A nanobody against a DUF3887 domain

The nanobody covered a surface of a Bacillaceae DUF3887 domain-containing protein where helix and sheet lay side by side. Near the end of the target chain, a strand presented a run of aspartates followed by hydrophobic residues, while the neighbouring helical region offered aromatic, polar and acidic side chains.

Target sequence: MDYAIIGGFYVQFYKCKGLLKMDTRERFRAKTIEGFWETFNNWKEEYPEEYEETFKEGFKSEKLSIYINTVSFTITNYPDEDFIHVVIRLNFEYDDSVIGEYRMVFDYETGEVDDDIFSVY

Starting nanobody: QVQLQESGGGLVQAGGSLRLSCAASGSGVFLGAMGWYRQAPGKEREFVAGIKRRGKTEYADSVKGRFTISRDNDTVYLQMNSLKPEDTAVYYCAAWDPTNIPRVENVDYWGQGTQVTVSS

The two are predicted to dock like this:
Amino acid sequence: MDYAIIGGFYVQFYKCKGLLKMDTRERFRAKTIEGFWETFNNWKEEYPEEYEETFKEGFKSEKLSIYINTVSFTITNYPDEDFIHVVIRLNFEYDDSVIGEYRMVFDYETGEVDDDIFSVY
Amino acid sequence: QVQLQESGGGLVQAGGSLRLSCAASGSGVFLGAMGWYRQAPGKEREFVAGIKRRGKTEYADSVKGRFTISRDNDTVYLQMNSLKPEDTAVYYCAAWDPTNIPRVENVDYWGQGTQVTVSS
Repeated sequence: MDYAIIGGFYVQFYKCKGLLKMDTRERFRAKTIEGFWETFNNWKEEYPEEYEETFKEGFKSEKLSIYINTVSFTITNYPDEDFIHVVIRLNFEYDDSVIGEYRMVFDYETGEVDDDIFSVY
Repeated sequence: QVQLQESGGGLVQAGGSLRLSCAASGSGVFLGAMGWYRQAPGKEREFVAGIKRRGKTEYADSVKGRFTISRDNDTVYLQMNSLKPEDTAVYYCAAWDPTNIPRVENVDYWGQGTQVTVSS
């Protein structure tokens, strides 16, 4: 098993590329996009004044872009606990300005959704 | 700015129950993890219970089995049963990034606190 050293830890160069299998990457991406829309629509319904302030001239879906900004691997509470989280961060832009971020957090071992965060700037 | 508003504190006899509520308001943030900390006189503020947006919960050992945390969007509730005099404290609603462990240093937003007093 091959390793690369990063700050005293060894990480395989091909292991880094293989940390998420292709079907897992697609599932996590799809889940994150689904979660974004569920949360965006809930935000619209739950906080309509904030929604209207954000989209003062009305929401036009063709002006919205969402894209993956980063995928992060984080070991939480090391070394007492060895939980690896995979965090997918989406930016959402409106009229060519980034107006918010959505993060979905996955447990690496199980592949299950741990949590998410929705932020409008 | 996000604001957290607690309610439901008060005086109760040992063995009794209270239900705390905390509503978040403000702009620009759909909160991640939320929960409760408490501070008894002369002691450090300590974690009580937390809940993530996706429903996962965590409890301090001292309250496990007696307290139940629940959540509806950015409103969080703490059902406190079988209360003991040692549960007497100011209870603070809190919100934090769910990828961080629930420690005082990691809390992004605090409420003003609500007093819970358990008499013997």

Residues are numbered sequentially along each chain, not by an antibody scheme. At the start, the binder's CDR1 lay between the helical region and target F118, CDR2 faced target D114, D115 and D116, and CDR3 reached across to target V105 and N77. All structures and changes in binding described here were computed, not measured. Each round applied one or two swaps to the best design so far, and only a predicted improvement was carried forward.

For the first variant, K52H with K56M, predicted affinity declined. These CDR2 lysines had each formed a salt bridge with target D114. H52 hydrogen-bonded to target D115 instead, and M56 found no lasting partner. Removing positive charge beside D114 was a likely cause, though the cost could not be divided between the swaps. The starting design stayed in place.

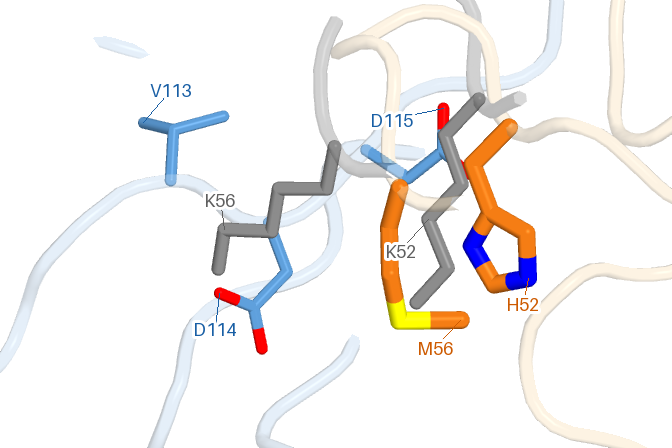
K52H and K56M beside target V113, D114 and D115, with old side chains in gray, new ones in orange and target residues in blue. Here and below, any dashes link polar atoms that lie close in one sampled model; the text goes by what most predictions agree on, which may be fewer bonds.

When the binder carried F30D, its computed affinity fell. In CDR1, F30 had rested against target T39, N42, Y47 and F118, and had made a backbone hydrogen bond with F118. Aspartate only grazed F118. A short, charged side chain probably could not replace the broad packing surface of the ring.

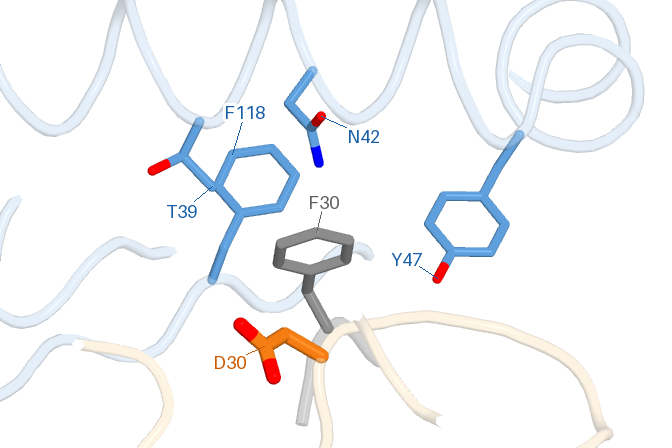
F30D with target T39, N42, Y47 and F118.

G28F with G32R was a predicted loss for binding. The backbone of binder G28 had hydrogen-bonded to target E50, whereas F28 merely brushed target F118. G32, also in CDR1, had lightly touched target D115 and I117, and arginine made no stable contact in its place. The added bulk seemed to buy no useful packing.

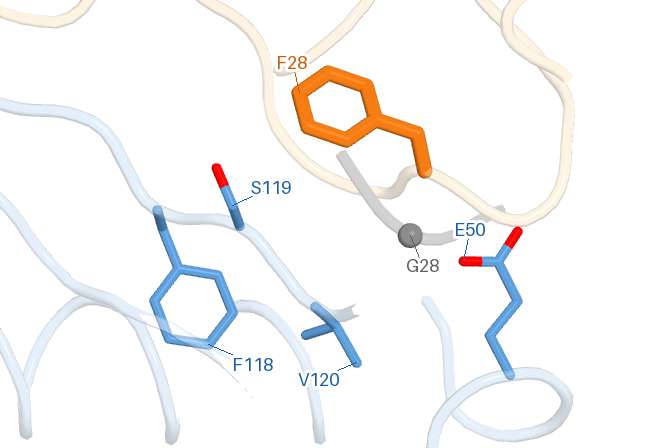
G28F with target E50, F118, S119 and V120.

For the variant with G28H and G32F, predicted affinity declined sharply. The binder could not be placed reliably on the target, leaving no new contacts to interpret. Together with the previous round, this suggested that position 32 had little room beside the target strand, although neither round changed it alone.

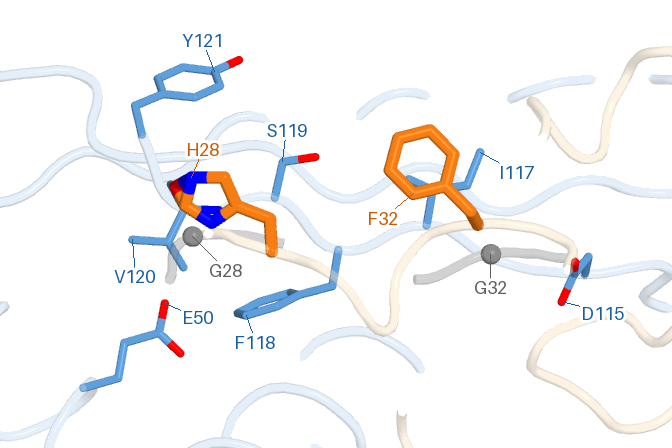
G28H and G32F with target E50, D115, I117 and F118 through Y121.

With R53E and I101T in the binder, modelled affinity fell steeply, and no dependable binding arrangement emerged. In CDR2, R53 had formed a salt bridge with target D116, and in CDR3, I101 had leaned on target N77. Placing glutamate beside the aspartates was a plausible cause, but this round could not separate it from the loss of the isoleucine.

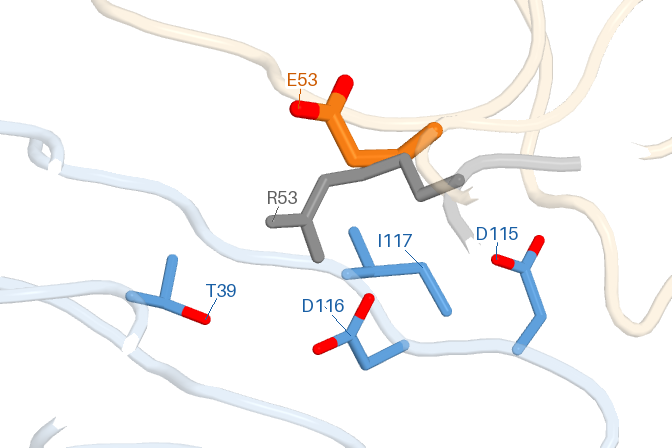
R53E with target T39, D115, D116 and I117.

K52R was a loss for predicted binding, despite preserving the charge. Arginine still lay against target D115 but lacked the lysine's salt bridge to D114, and binder K56 lost its own bridge to that aspartate. The site appeared to depend on where the charge sat, with lysine's compact tip fitting better than arginine's broad, flat one.

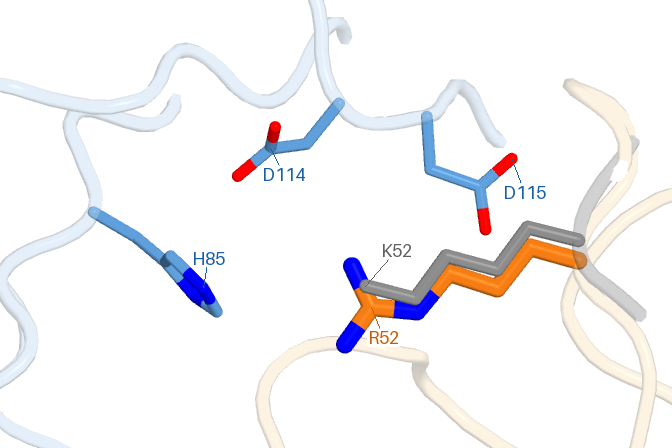
K52R with target H85, D114 and D115.

For the R54Y variant, computed affinity declined. In CDR2, R54 had stretched along target V113, D115 and D116, with a salt bridge to D116 and hydrogen bonds to Y102 and, through its backbone, D115. Tyrosine kept the packing and added target M104, but gave up those polar bonds. The extra nonpolar contact apparently did not make up for them.

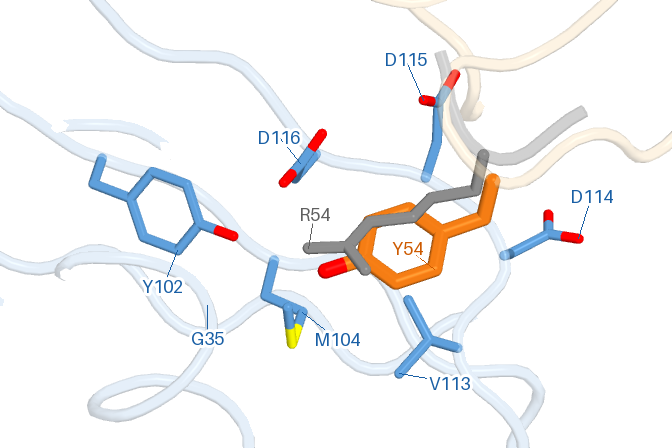
R54Y with target Y102, M104 and V113 through D116.

When the binder carried F30I and T99S, its predicted affinity fell. I30 held none of the phenylalanine's contacts. In CDR3, S99 stayed against target V105, as threonine had, and gained a backbone hydrogen bond to target T76. The contacts therefore pointed to position 30, where a branched aliphatic chain seemed a poor substitute for a ring, though the swaps were not tested apart.

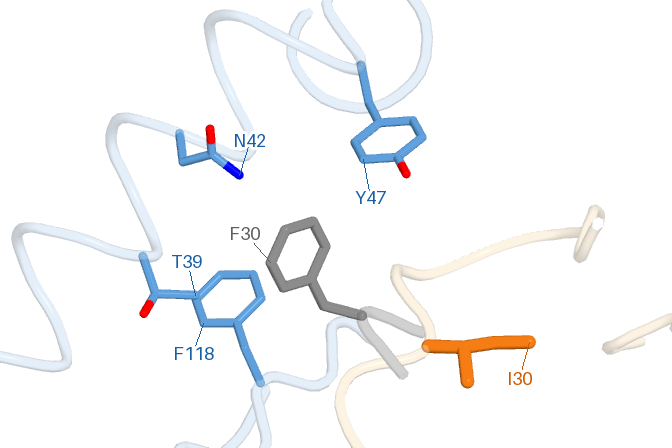
F30I with target T39, N42, Y47 and F118.

P98V was a modelled loss for binding. Valine sat against target D115 and I117 just as this CDR3 proline had, so the local contacts did not explain the result. Proline restricts the backbone, and it may have helped hold the loop in a suitable shape.

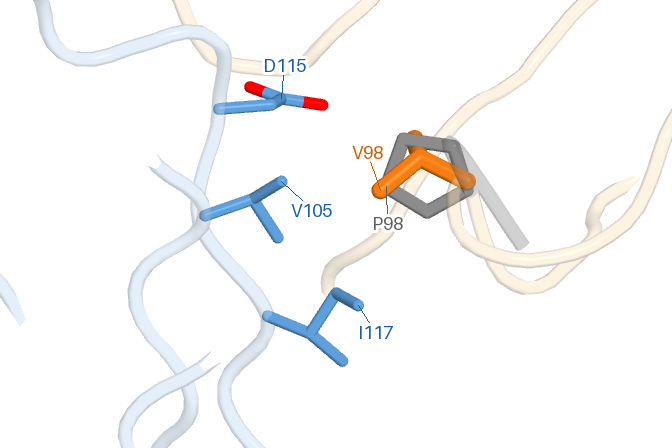
P98V with target V105, D115 and I117.

For R53E alone, predicted affinity declined sharply, and the complex could not be modelled with confidence. The charge reversal was thus sufficient for a large loss without I101T. Where arginine had paired with target D116, glutamate would be expected to repel it and the adjoining aspartates.

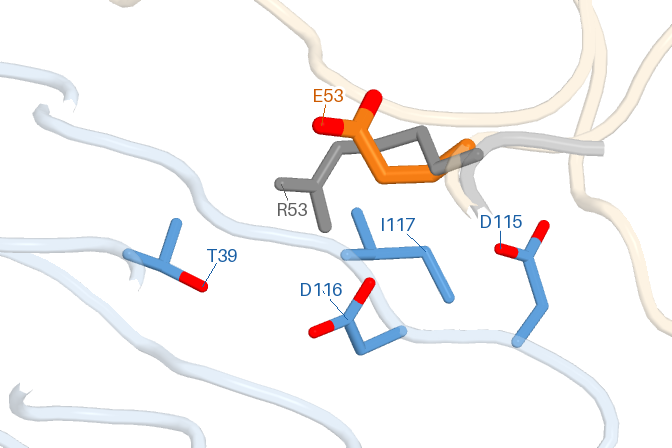
R53E beside target T39, D115, D116 and I117.

With F30I and R54K in the binder, computed affinity fell. I30 again had no lasting contact. K54 retained most of the arginine's interactions, including the salt bridge to target D116, but lost the hydrogen bond to target Y102. Position 30 suffered the greater disruption, and the effect of lysine by itself remained unknown.

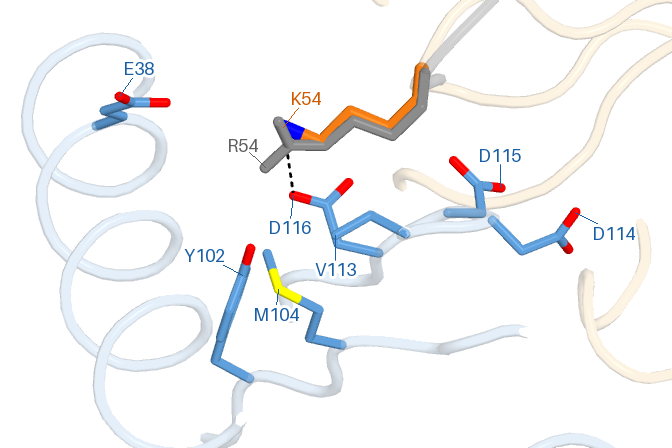
R54K with target E38, Y102, M104 and V113 through D116.

F30Q with K52N was a predicted loss for binding. Q30 reached target F118 but no longer packed against T39, N42 or Y47. N52 hydrogen-bonded to the backbone of target D114, in place of the lysine's salt bridge to its side chain, and binder R54 lost its bond to target Y102. Either swap could have contributed.

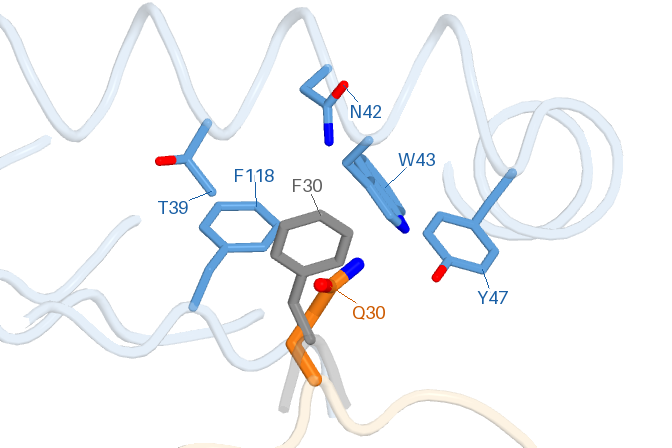
F30Q with target T39, N42, W43, Y47 and F118.

For the R53Y variant, modelled affinity declined. Tyrosine kept the backbone hydrogen bond to target D115 and bonded to target N42, but the salt bridge to D116 was gone. Binder F30 also came away from target T39, Y47 and F118. The penalty was smaller than with glutamate, consistent with a site that preferred positive charge and tolerated negative charge least.

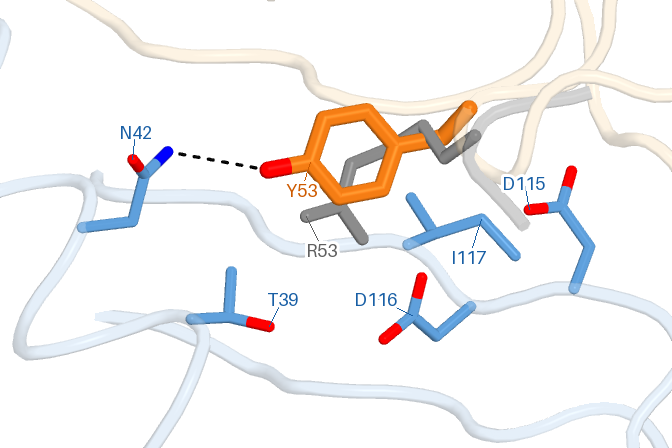
R53Y with target T39, N42, D115, D116 and I117.

When the binder carried N100D, its predicted affinity rose. Neither asparagine nor aspartate at this CDR3 position made a persistent contact with the target. Elsewhere, binder F30 exchanged packing against target F118 for E46, and binder G28 lost its bond to target E50. These shifts offered no clear explanation, and the effect may have been indirect, through the shape of the loop. The N100D variant became the best design so far.

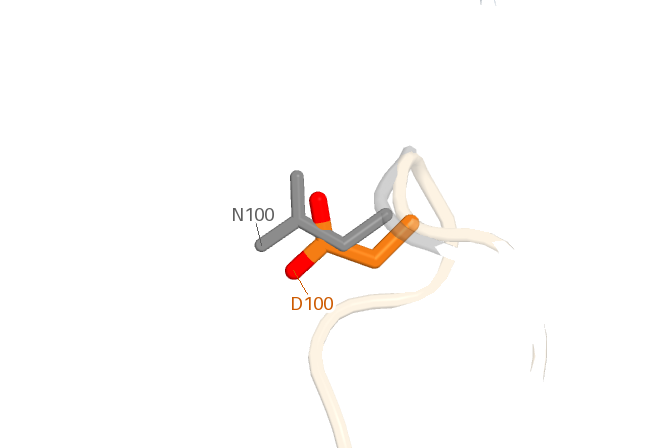
N100D, with no target residue near enough to be drawn.

R54G, added to the N100D design, was a large predicted loss for binding and left no reliable model of the complex. In that design, R54 had formed a salt bridge with target E38 in addition to its earlier contacts. Glycine removed both the charge and the long side chain that lay along the strand, which may explain why it cost more than tyrosine had.

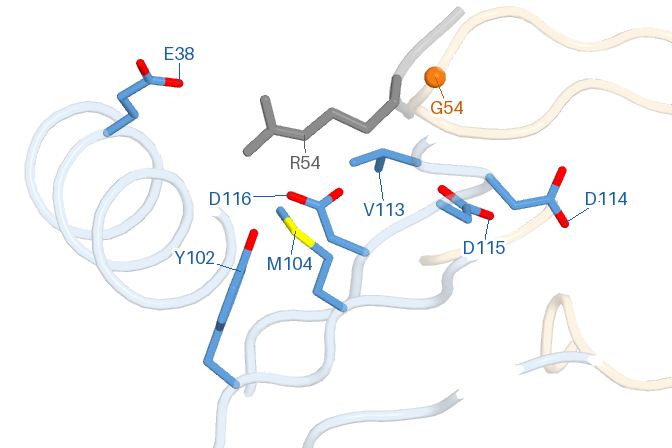
R54G with target E38, Y102, M104 and V113 through D116.

For the T99G variant, computed affinity declined steeply. In the best design so far, T99 had rested on target V105 and made a backbone hydrogen bond to target T76. Glycine kept only a glancing contact with T76. Since serine had preserved the V105 contact, a small side chain seemed enough to seat this part of CDR3, while having none probably loosened it.

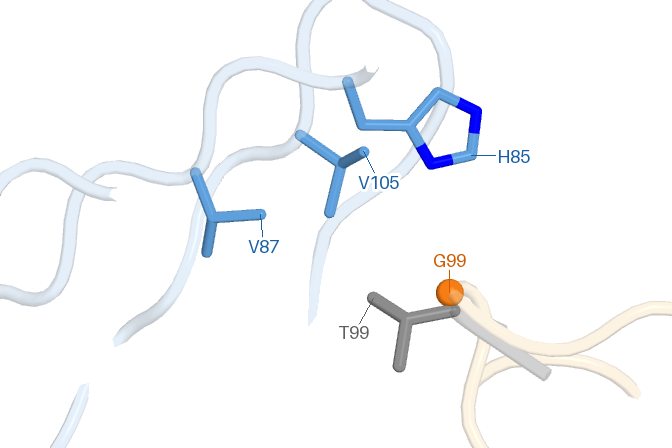
T99G with target H85, V87 and V105.

With P98G in the binder, predicted affinity fell sharply. Glycine lost the proline's packing against target I117 and scarcely reached D115, and the binder shifted on the target. Binder D100 came close to the like charge of target E81, while the binder's own R103 made new hydrogen bonds to target N77. Valine had kept the packing at a smaller cost, suggesting that proline supplied both contact surface and stiffness.

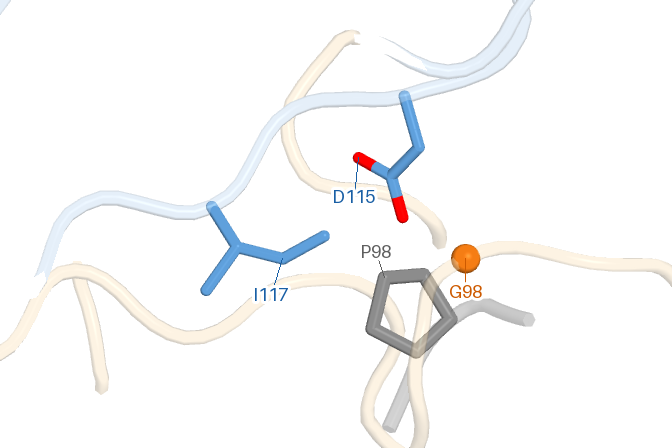
P98G with target D115 and I117.

G28R with V29D was a predicted gain for binding. R28 kept the backbone hydrogen bond to target W43 that glycine had made in the N100D design, and added a salt bridge and packing with target E50 and a hydrogen bond to the backbone of Y121. V29 had rested on target V120, whereas D29 hydrogen-bonded to that residue's backbone, lay against F118 and S119, and bonded through its own backbone to Y47. The pair appeared to tie CDR1 to both the helical region and the end of the strand. Neither swap could be credited alone, and both were kept.

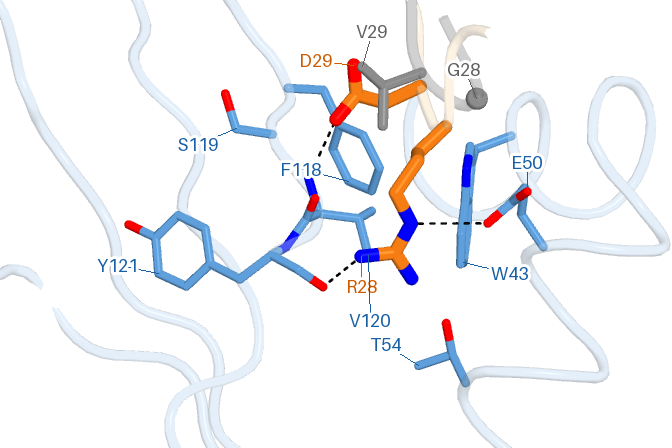
G28R and V29D with target W43, E50, T54 and F118 through Y121.

The best design overall carried G28R, V29D and N100D. It was predicted to bind far better than the starting nanobody, and its interface was modelled with confidence.

Final nanobody: QVQLQESGGGLVQAGGSLRLSCAASGSRDFLGAMGWYRQAPGKEREFVAGIKRRGKTEYADSVKGRFTISRDNDTVYLQMNSLKPEDTAVYYCAAWDPTDIPRVENVDYWGQGTQVTVSS

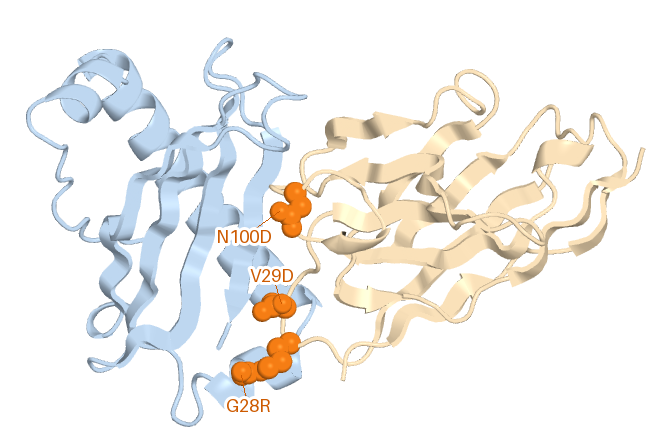
The whole final complex, with the target in pale blue, the binder in pale orange and the side chains that differ from the start as orange spheres.

The predictions favored a binder that met the target's aspartates with a positively charged CDR2: lysines at 52 and 56 for target D114, and arginines at 53 and 54 for target D116. In CDR1 they favored phenylalanine at 30 against target T39, N42 and Y47, along with the pairing of arginine at 28, near target E50, and aspartate at 29, near target V120. In CDR3 they favored proline at 98 over target D115 and I117, aspartate at 100 for reasons the contacts left open, and threonine over glycine at 99, although T99 was not among the final design's steady contacts.

The changes to avoid, by the same predictions, were negative charge at binder position 53, glycine at 54, 98 or 99, loss of the ring at 30, and probably bulk at 32. Tyrosine did not stand in for the CDR2 arginines, and even arginine for lysine at 52 was disfavored, suggesting that this acidic surface needed positive side chains of a particular shape and reach.